Antibody Fv substitutions against a DUF4177 domain-containing protein

The binder covers a mostly beta-strand surface of a DUF4177 domain-containing protein from Mycoplasmatota, where isoleucines and a tyrosine lie among polar and charged side chains. Every structure and outcome here is a model prediction, untested by experiment.

Target sequence, possibly one domain of the protein: MIMYKTEIIKGVKDTKLRSEKLAELINDQAKNGWDFESAIHAHKYDVIAIFKENPSYKLNQDINKGIKKVTSKFNKVVDAINSKE

Starting Fv: VH: DVQLQESGPSLVKPSQTLSLTCSVTGDSITNSFWSWIRKFPGNRLEYMGFVLPGGRPIYNPSLKSRISITRDTSKNQYYLDLNSVTTEDTATYYCANGFLEYWGQGTLVTVSA VL: DIVLTQSPATLSVTPGNSVSLSCRASQSVRDNLHWYQQKSHESPRLLIKYSSSLESGIPSRFSGSGSGTDFTLSINSVETEDFGMYFCQQNYLSPGTFGGGTKLEIK

Structure prediction before any mutation:
């Protein structure tokens, strides 16, 4: 199931700074597996942005968790073997 | 002033498609997000889905096989189609802007044989 | 889906007294939590957006607070026109969801 979320940039009157904050938000969300979809101006100086979950990022996170779990189990076995000496 | 008004039938038979129109005045539908919400008997509200400024819909996953939200920018209208309805789809249906600031008056749709 | 749990389900109050309504989210919605009033035979009316921002035209006796998972709508000195249903709503994660409502009624 593909998730969407919204984020808001509130009360930034300066249009250049507001655009810079939106670009920072887009880049930060991309690093965390959220791809930019759309944005609108809300009342006054607010920007509401919609993001879509990146399914490839979620899959890679699940694989990495599995790898860490297997590595931890392997190390415990090696430690147990070595402790018998 | 943004105003929204729902229109469509008040009675739909089971297994048919429920079709509603939202007419928007005071803004172009290409400038915002536009939503459908319904309220069941017993005061339970459900966000059904919305359409993005570019026309791409995003649906509640619980409805994804049955729901379609489309628009006609030349008429400044957007639409709800809900397929294969049952009596459990009886509700008051609202159109609203995407962040639910402006709502239509609501239209009761009864699904009955 | 993010579940919003409102309490109490019904709140009886004498006009002039103050009340607080609770909304709890099953996971963080940050401040993307909004409050609506719905009177009989009317459409929902936005009161508070983004947890604490009062919507234009809403009396100042309404206020909102909270972030993350715990949110409160407060009505200072309830007036007879305030009776009806109150819903919280989140737009942080799809699908957007509503709480089950709190009915505010005259005592």
């Amino acid at each position: 199931m593909i998730m969407y979320k919204t984020e808001i940039i509130k009360g930034v009157k300066d249009t250049k700074l507001r655009s810079e904050k939106l670009a920072e938000l887009i880049n930060d969300q991309a690093k965390n597996g959220w791809d930019f979809e759309s944005a609108i101006h809300a009342h006054k100086y607010d920007v509401i942005a919609i993001f879509k979950e990146n399914p490839s990022y979620k899959l890679n996170q699940d694989i990495n968790k599995g790898i860490k779990k297997v590595t931890s189990k392997f190390n415990k076995v090696v430690d147990a073997i070595n402790s018998k000496e | 002033d943004v105003q929204l008004q729902e229109s469509g039938p008040s009675l739909v038979k089971p297994s048919q498609t429920l079709s509603l129109t939202c007419s928007v005045t005071g803004d172009s539908i290409t400038n915002s997000f536009w939503s459908w919400i319904r309220k069941f008997p017993g005061n339970r509200l459900e966000y059904m889905g919305f359409v993005l400024p570019g026309g791409r819909p995003i649906y509640n996953p619980s409805l994804k096989s049955r729901i379609s939200i489309t628009r006609d920018t030349s008429k400044n209208q957007y639409y709800l189609d809900l397929n294969s309805v049952t009596t459990e789809d009886t509700a008051t249906y609202y159109c609203a802007n995407g962040f639910l600031e402006y709502w239509g008056q609501g239209t009761l749709v009864t699904v009955s044989a | 889906d993010i579940v919003l749990t409102q309490s109490p389900a019904t709140l009886s109050v004498t006009p002039g007294n103050s009340v607080s309504l609770s909304c709890r989210a099953s996971q963080s919605v940050r401040d993307n939590l909004h409050w609506y009033q719905q009177k009989s035979h009317e459409s929902p009316r936005l009161l508070i957006k983004y947890s604490s921002s009062l919507e234009s035209g809403i009396p100042s006796r309404f206020s909102g607070s909270g972030s993350g998972t715990d949110f409160t709508l407060s009505i200072n000195s309830v007036e007879t026109e305030d009776f009806g249903m109150y819903f919280c709503q989140q737009n942080y994660l799809s699908p957007g969801t509503f709480g089950g409502g709190t009915k505010l009624e005259i005592k």

Binder residues carry H: for the heavy chain or L: for the light chain, and target residues have no prefix. Numbering is sequential along each chain and follows no antibody scheme.

At the start, CDR-L3 forms backbone hydrogen bonds with Tyr4 and Thr6. Heavy-chain phenylalanines cover Ile40, Ile48 and Ile50, and salt bridges reach Glu7, Lys10 and Glu37. This Fv is the first running best, and each design is built on the running best and compared with it.

Design 1, the variant with H:Ile58 to Phe and L:Tyr92 to Asp, is predicted to lose a great deal of affinity. H:Ile58 in CDR-H2 rests against Tyr4, while L:Tyr92 in CDR-L3 lies along Lys5 and pairs its backbone with that of Thr6. The variant cannot be placed reliably on the target, so its contacts are unknown and neither substitution can be singled out. Both are dropped.

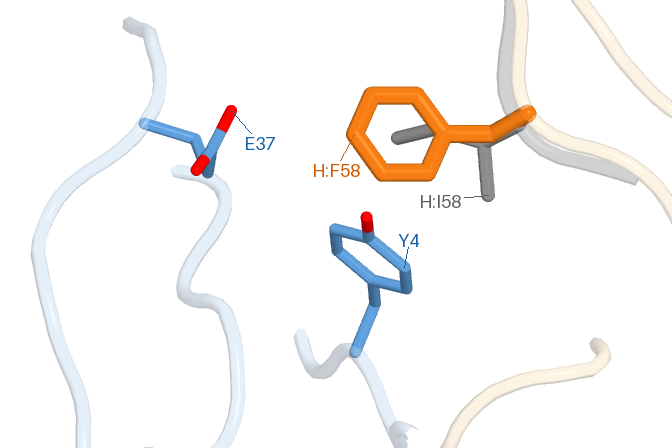
H:Ile58 to Phe near Tyr4 and Glu37, overlaid on the earlier pose, with the old side chain gray, the new one orange and target residues blue. Dashes in these pictures mark polar contacts in a single prediction; only those that persist from model to model count as bonds in the text.

Design 2 makes H:Phe99 to His and L:Tyr50 to Val, and its interface is likely about equal to that of the running best. In CDR-H3, histidine keeps the phenylalanine's contact with Ile48 and trades Ile40 for Ala42. In CDR-L2, valine meets Ile8 and Lys10 as tyrosine does. Elsewhere, L:Asn32 gains a hydrogen bond to the Thr6 backbone and L:Lys49 a salt bridge with Asp46, without net benefit. The starting Fv stays.

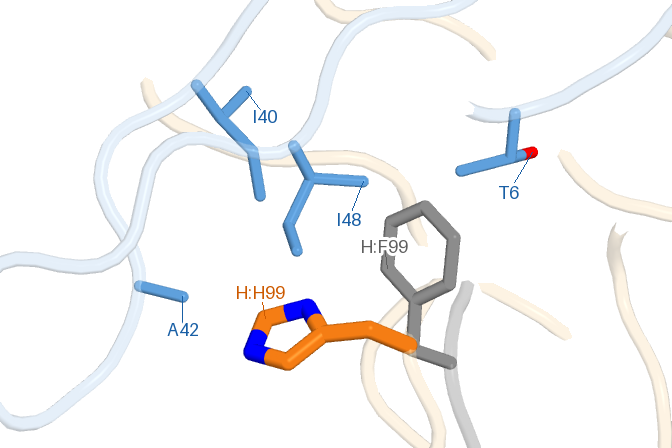
H:Phe99 to His among Thr6, Ile40, Ala42 and Ile48.

If L:Arg30 to Met and L:Tyr92 to Phe are made, as in design 3, binding is likely to be far poorer. Methionine cannot form the salt bridge that L:Arg30 in CDR-L1 makes with Glu7, and phenylalanine removes the hydroxyl from the ring beside Lys5. No dependable binding arrangement emerges to show which loss matters, and the pair is discarded.

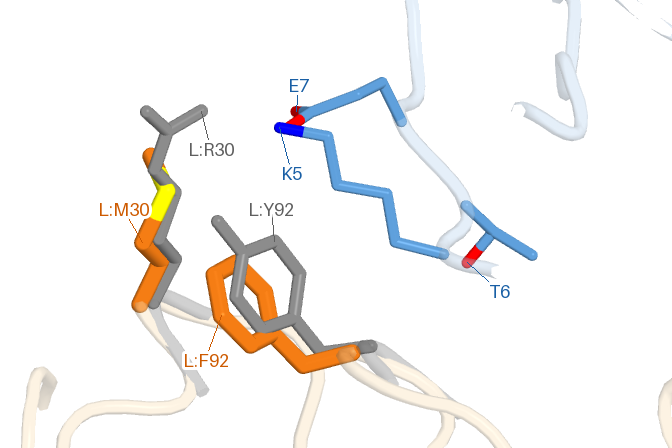
L:Arg30 to Met and L:Tyr92 to Phe near Lys5, Thr6 and Glu7, overlaid on the earlier pose.

When L:Tyr92 to Phe and L:Ser94 to Asp are applied in design 4, contact with the target should weaken sharply. L:Ser94 in CDR-L3 touches Tyr4 and bonds to its backbone through both main chain and side chain. The variant's placement is uncertain. Burying a charge against the strand may be costly, but the substitution at L:92, shared with design 3, could also be responsible. Neither is kept.

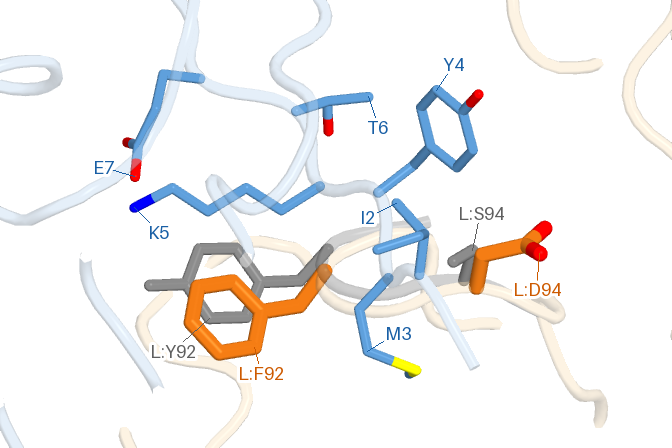
L:Tyr92 to Phe and L:Ser94 to Asp along the target segment from Ile2 through Glu7.

In design 5, predicted binding after H:Phe99 to Met and H:Tyr102 to Phe is on par with that of the running best. Methionine holds Ile48 but gives up Ile40, and neither ring at H:102, also in CDR-H3, engages the target steadily. Together with design 2, this suggests that H:99 does not need phenylalanine. The running best is unchanged.

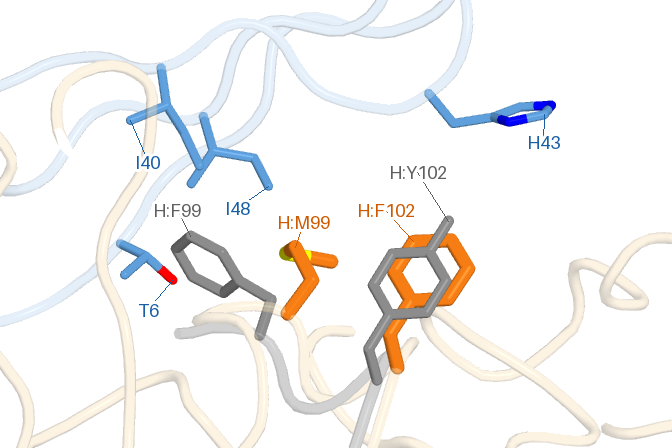
H:Phe99 to Met and H:Tyr102 to Phe with Thr6, Ile40, His43 and Ile48.

Design 6, with L:Tyr50 to Met and L:Ser94 to Ile, is expected to lose affinity. It replaces the ring over Ile8 and Lys10 with a flexible chain, and the hydroxyl bonded to Tyr4 with a beta-branched hydrocarbon. Branching so near the paired backbones might crowd them, but the modelled complex is too uncertain to show this or separate the substitutions. Both are set aside.

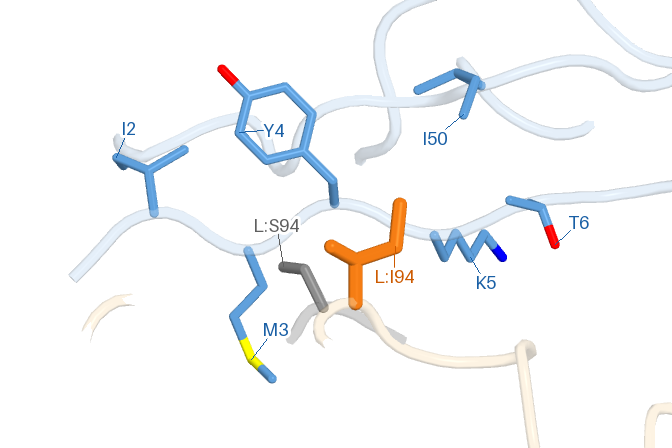
L:Ser94 to Ile near Met3, Tyr4, Thr6 and Ile50.

For design 7, H:Tyr102 to Lys alone, the interface is likely as good as that of the running best. Neither tyrosine nor lysine makes lasting contact with the target, which probably explains why exchanging a ring for a charge matters so little. Tyrosine stays.

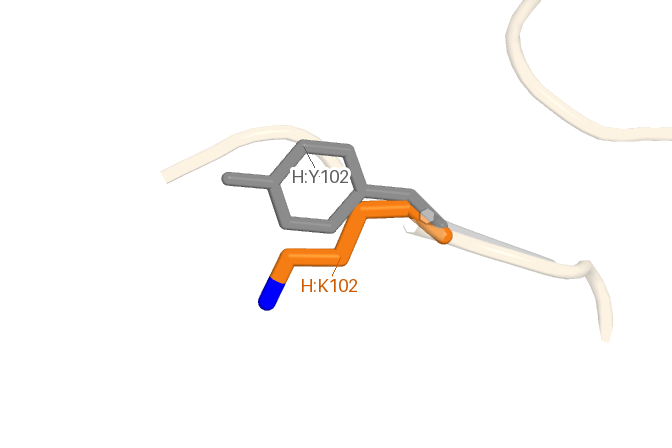
H:Tyr102 to Lys, with the old binder overlaid on the new pose and no target residue near enough to draw.

If H:Ile58 to Lys and L:Leu93 to Phe are made, giving design 8, binding is likely to be much poorer. The original residues make nonpolar contacts, H:Ile58 with Tyr4 and L:Leu93 in CDR-L3 with Met3 and Trp34. A charge at the first site or a rigid ring at the second could disturb these, though there is no trustworthy pose to check. The starting Fv remains the running best.

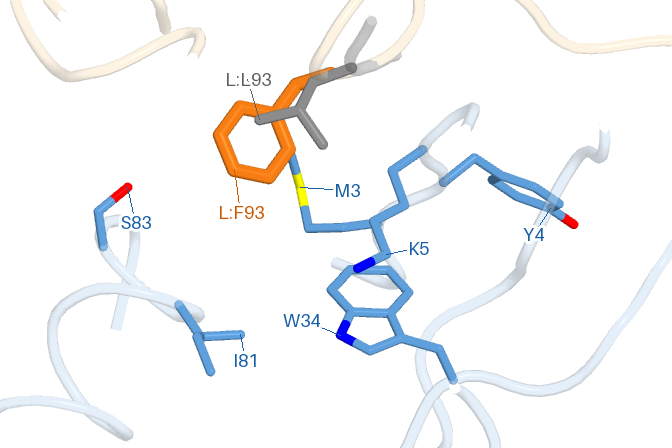
L:Leu93 to Phe with nearby target residues including Met3, Tyr4, Lys5 and Trp34.

When H:Arg56 to Lys and L:Ser94 to Leu are applied in design 9, contact with the target should strengthen. Lysine in CDR-H2 preserves the hydrogen bond to Tyr4 and the salt bridge with Glu37, and now also packs against Glu37, though it still sits near the like charge of Lys52. Leucine loses the serine's side-chain hydrogen bond but retains backbone pairing and packing with Tyr4, and extends to Thr6 and Ile50. This wider nonpolar coverage plausibly helps, although neither substitution is isolated. Both are carried forward.

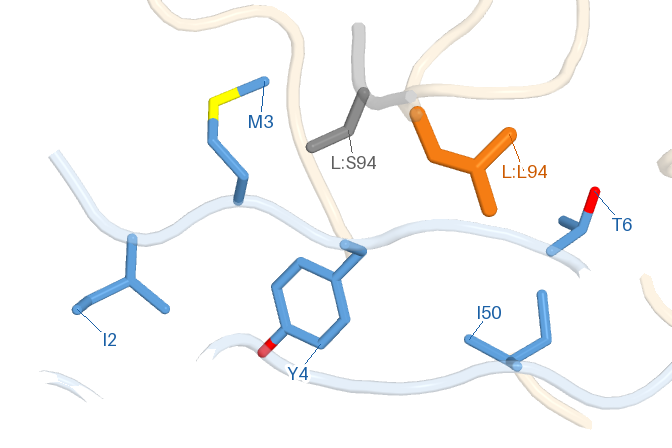
L:Ser94 to Leu near Met3, Tyr4, Thr6 and Ile50.

In design 10, computed binding after H:Ile58 to Pro and L:Leu94 to Lys is far worse than that of the running best. Both original residues touch Tyr4, and the leucine also reaches Thr6 and Ile50. Proline may distort CDR-H2, and lysine may bring a charge into a largely nonpolar site, but the new contacts cannot be read with confidence. Design 9 stands.

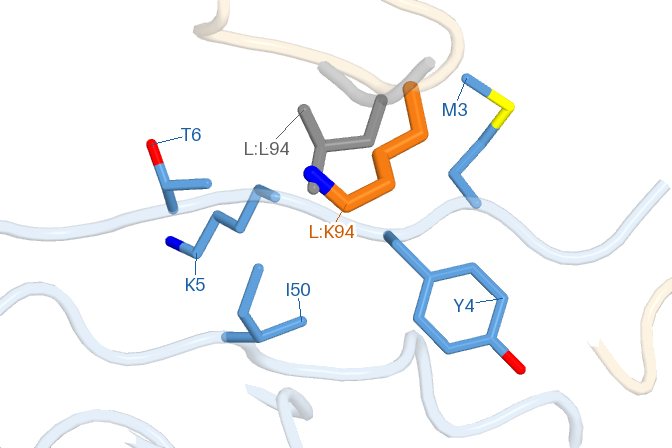
L:Leu94 to Lys near Tyr4, Thr6 and Ile50, overlaid on the earlier pose.

Design 11, the H:Gly98 to Phe variant, is predicted to gain affinity. Glycine at this CDR-H3 position has no stable contact with the target, whereas the ring lies against Thr6. Other residues also extend their packing, H:Phe33 to Ser38 and Ala39, and H:Phe99 to Ala42. The gain belongs to this single substitution, which probably fills empty space over the strands. It enters the running best.

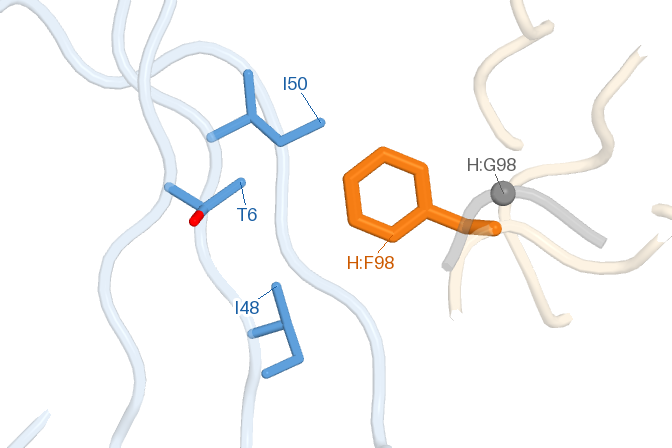
H:Gly98 to Phe with Thr6, Ile48 and Ile50.

Design 12 makes H:Pro53 to Thr and L:Leu93 to Met, and its interface is likely better than that of the running best. Threonine in CDR-H2 only grazes Ser38 and Ile40, as proline does at this stage, and methionine meets Met3 as leucine does. H:Phe50 loses its contact with Ile50. The contacts do not explain the improvement, but both substitutions are retained.

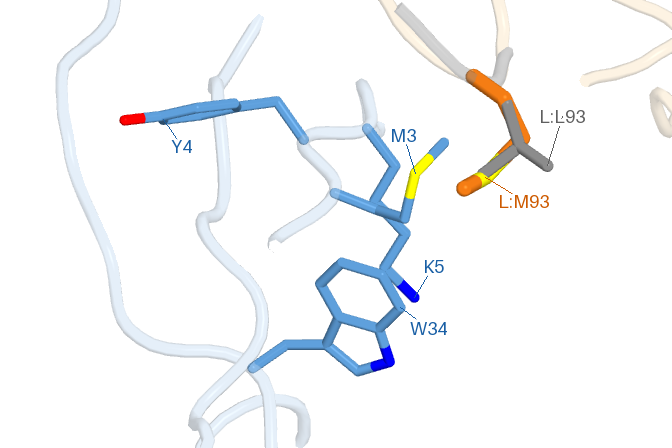
L:Leu93 to Met beside Met3, Tyr4, Lys5 and Trp34.

If L:Asn32 to Asp and L:Tyr50 to Val are made, as in design 13, binding is likely to be poorer. Aspartate in CDR-L1 keeps the hydrogen bond to Thr6, while valine loses the tyrosine's packing on Ile8 and only brushes Lys10. The same valine is tolerated in design 2, so the cost may come from the new charge at L:32 or from valine fitting less well in this background. Neither is adopted.

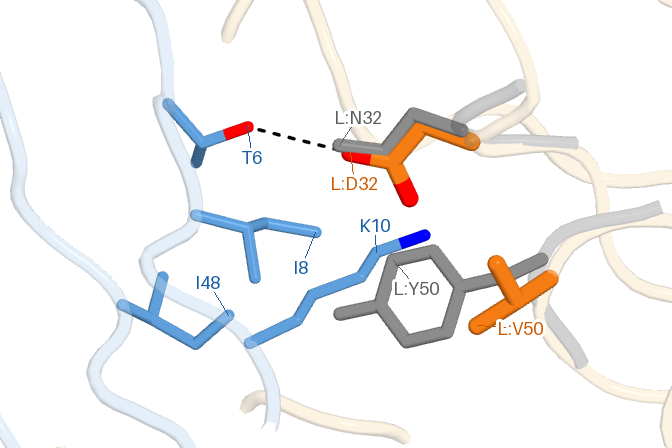
L:Asn32 to Asp and L:Tyr50 to Val with Thr6, Ile8, Lys10 and Ile48.

When H:Leu52 to Phe and L:Asp31 to Val are applied in design 14, binding should weaken. The ring in CDR-H2 adds Tyr4, Ser38 and Ile50 to the leucine's contact with Glu37, but H:Phe33 stops packing against Ala39, and H:Lys56 against Glu37. In CDR-L1, valine forfeits the salt bridge with Lys10 and finds no steady replacement. The lost charge pair or the disturbed neighbours may outweigh the added packing. Design 12 remains the running best.

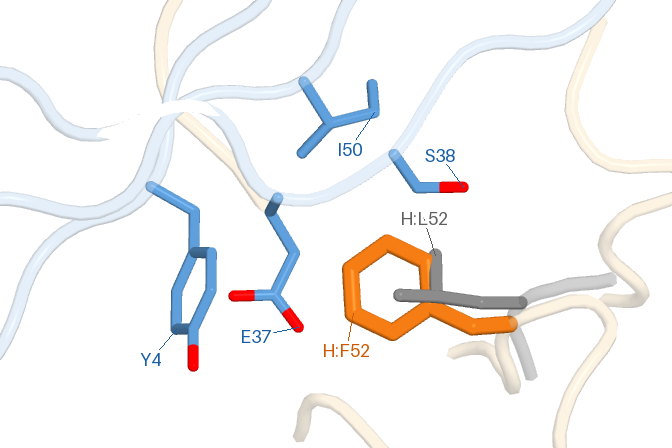
H:Leu52 to Phe among Tyr4, Glu37, Ser38 and Ile50.

In design 15, modelled binding after L:Ser53 to Glu is level with that of the running best. Serine in CDR-L2 does not engage the target, and glutamate forms a salt bridge with Lys10. That lysine already has a partner in L:Asp31, so a further carboxylate may barely repay the cost of shedding water. The substitution is not carried forward.

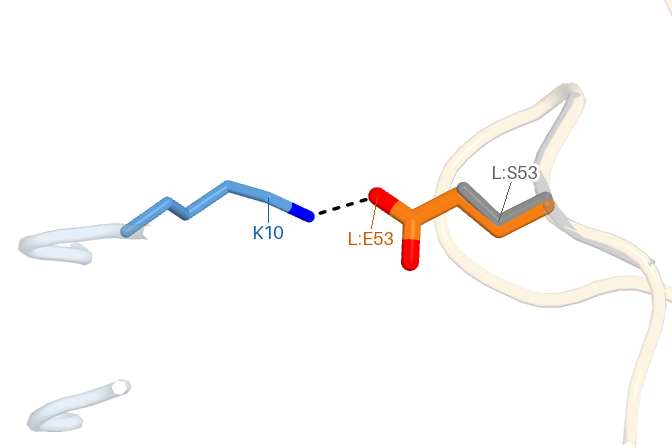
L:Ser53 to Glu near Lys10.

Design 16, the H:Phe33 to Tyr variant, is expected to keep about the same affinity. The CDR-H1 ring still covers Ser38, Ile40 and Ile50, and it gains hydrogen bonds to Ser38 and the Ala39 backbone in place of packing on Ala39. H:Phe50 regains Ile50, while H:Phe98 loses Thr6. These exchanges appear to cancel, and phenylalanine stays.

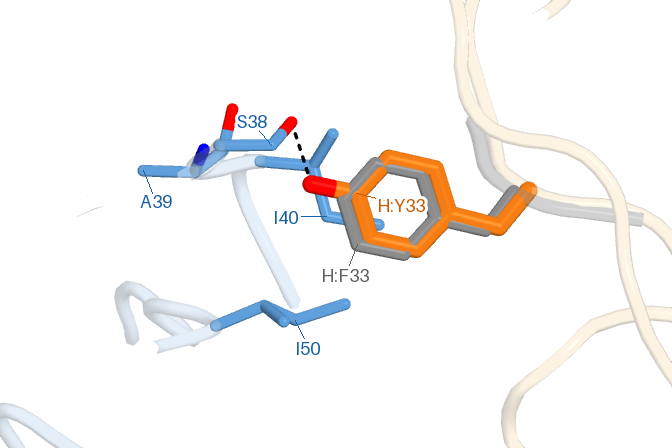
H:Phe33 to Tyr with Ser38, Ala39, Ile40 and Ile50.

For design 17, H:Ile58 to Leu with H:Phe99 to Ala, the interface likely improves on that of the running best. Leucine maintains the contact with Tyr4. Alanine gives up Ile40 and Ala42 and scarcely reaches Ile48, but H:Phe98 now settles on Ile48 and Ile50, and H:Phe50 returns to Ile50. H:Lys56 loses its hydrogen bond to Tyr4, and L:Leu94 a contact with Lys5. Shrinking H:99 may give the adjacent ring room, though the leucine could also contribute. Both substitutions are kept.

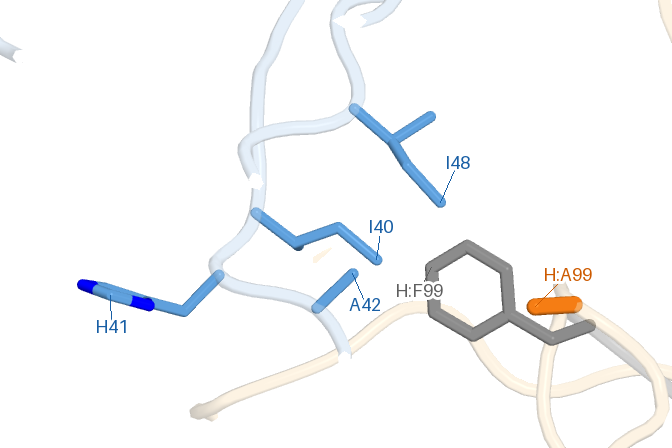
H:Phe99 to Ala beside Ile40, His41, Ala42 and Ile48.

If H:Lys56 to Ile and L:Tyr92 to Glu are made, giving design 18, binding is likely to be far poorer. Isoleucine loses the salt bridge with Glu37, although it removes the positive charge near Lys52. Glutamate only skims Tyr4, Lys5 and Thr6, without the tyrosine's packing or backbone pairing. Packing also lapses between H:Leu52 and Ser38, H:Pro61 and Met1, and H:Phe98 and Ile48. New hydrogen bonds from H:Thr53 to Ser38 and from L:Arg30 to the Thr6 backbone, plus a contact between H:Glu101 and His43, apparently cannot compensate. The pair is dropped.

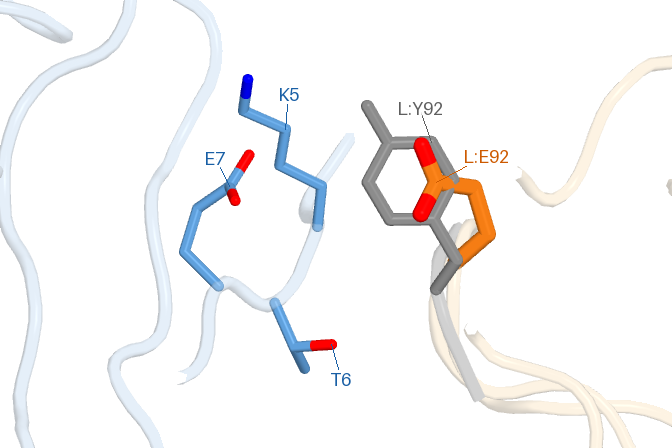
L:Tyr92 to Glu near Lys5, Thr6 and Glu7.

The best design overall is design 17, which has a confidently modelled interface and is predicted to bind far better than the starting Fv. It carries H:Pro53 to Thr, H:Arg56 to Lys, H:Ile58 to Leu, H:Gly98 to Phe, H:Phe99 to Ala, L:Leu93 to Met and L:Ser94 to Leu.

Its sequence: VH: DVQLQESGPSLVKPSQTLSLTCSVTGDSITNSFWSWIRKFPGNRLEYMGFVLTGGKPLYNPSLKSRISITRDTSKNQYYLDLNSVTTEDTATYYCANFALEYWGQGTLVTVSA VL: DIVLTQSPATLSVTPGNSVSLSCRASQSVRDNLHWYQQKSHESPRLLIKYSSSLESGIPSRFSGSGSGTDFTLSINSVETEDFGMYFCQQNYMLPGTFGGGTKLEIK

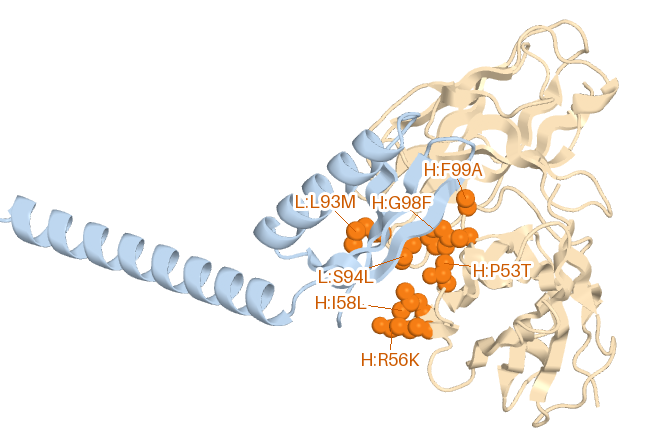
The whole final complex, with the target pale blue, the binder pale orange and side chains that differ from the start as orange spheres.

The predictions favor a binder that pairs its CDR-L3 backbone with Tyr4 and Thr6 and covers the adjoining strands with nonpolar side chains. That means tyrosine at L:92 along Lys5, a flexible nonpolar residue at L:93 against Met3, leucine at L:94 reaching Ile50, and leucine or isoleucine at H:58 against Tyr4. Aromatic rings at H:33, H:50 and H:98 cover the isoleucine patch, and phenylalanine at H:98 is the only gain traced to a single substitution. Beside it H:99 can be small, while H:102 tolerates varied chemistry.

Around this core, the predictions favor keeping a positive residue at H:56 for Glu37, L:Arg30 for Glu7, L:Asp31 for Lys10, neutral L:Asn32 for Thr6 and L:Tyr50 over Ile8. An extra salt bridge from L:53 or a hydroxyl at H:33 brings no clear benefit. They disfavor designs that remove the existing salt bridges, replace L:Tyr92, or put Phe, Lys or Pro at H:58, Phe at L:93, or Asp, Lys or Ile at L:94. Each of these cautions comes from paired substitutions, so the cost of any one alone remains uncertain.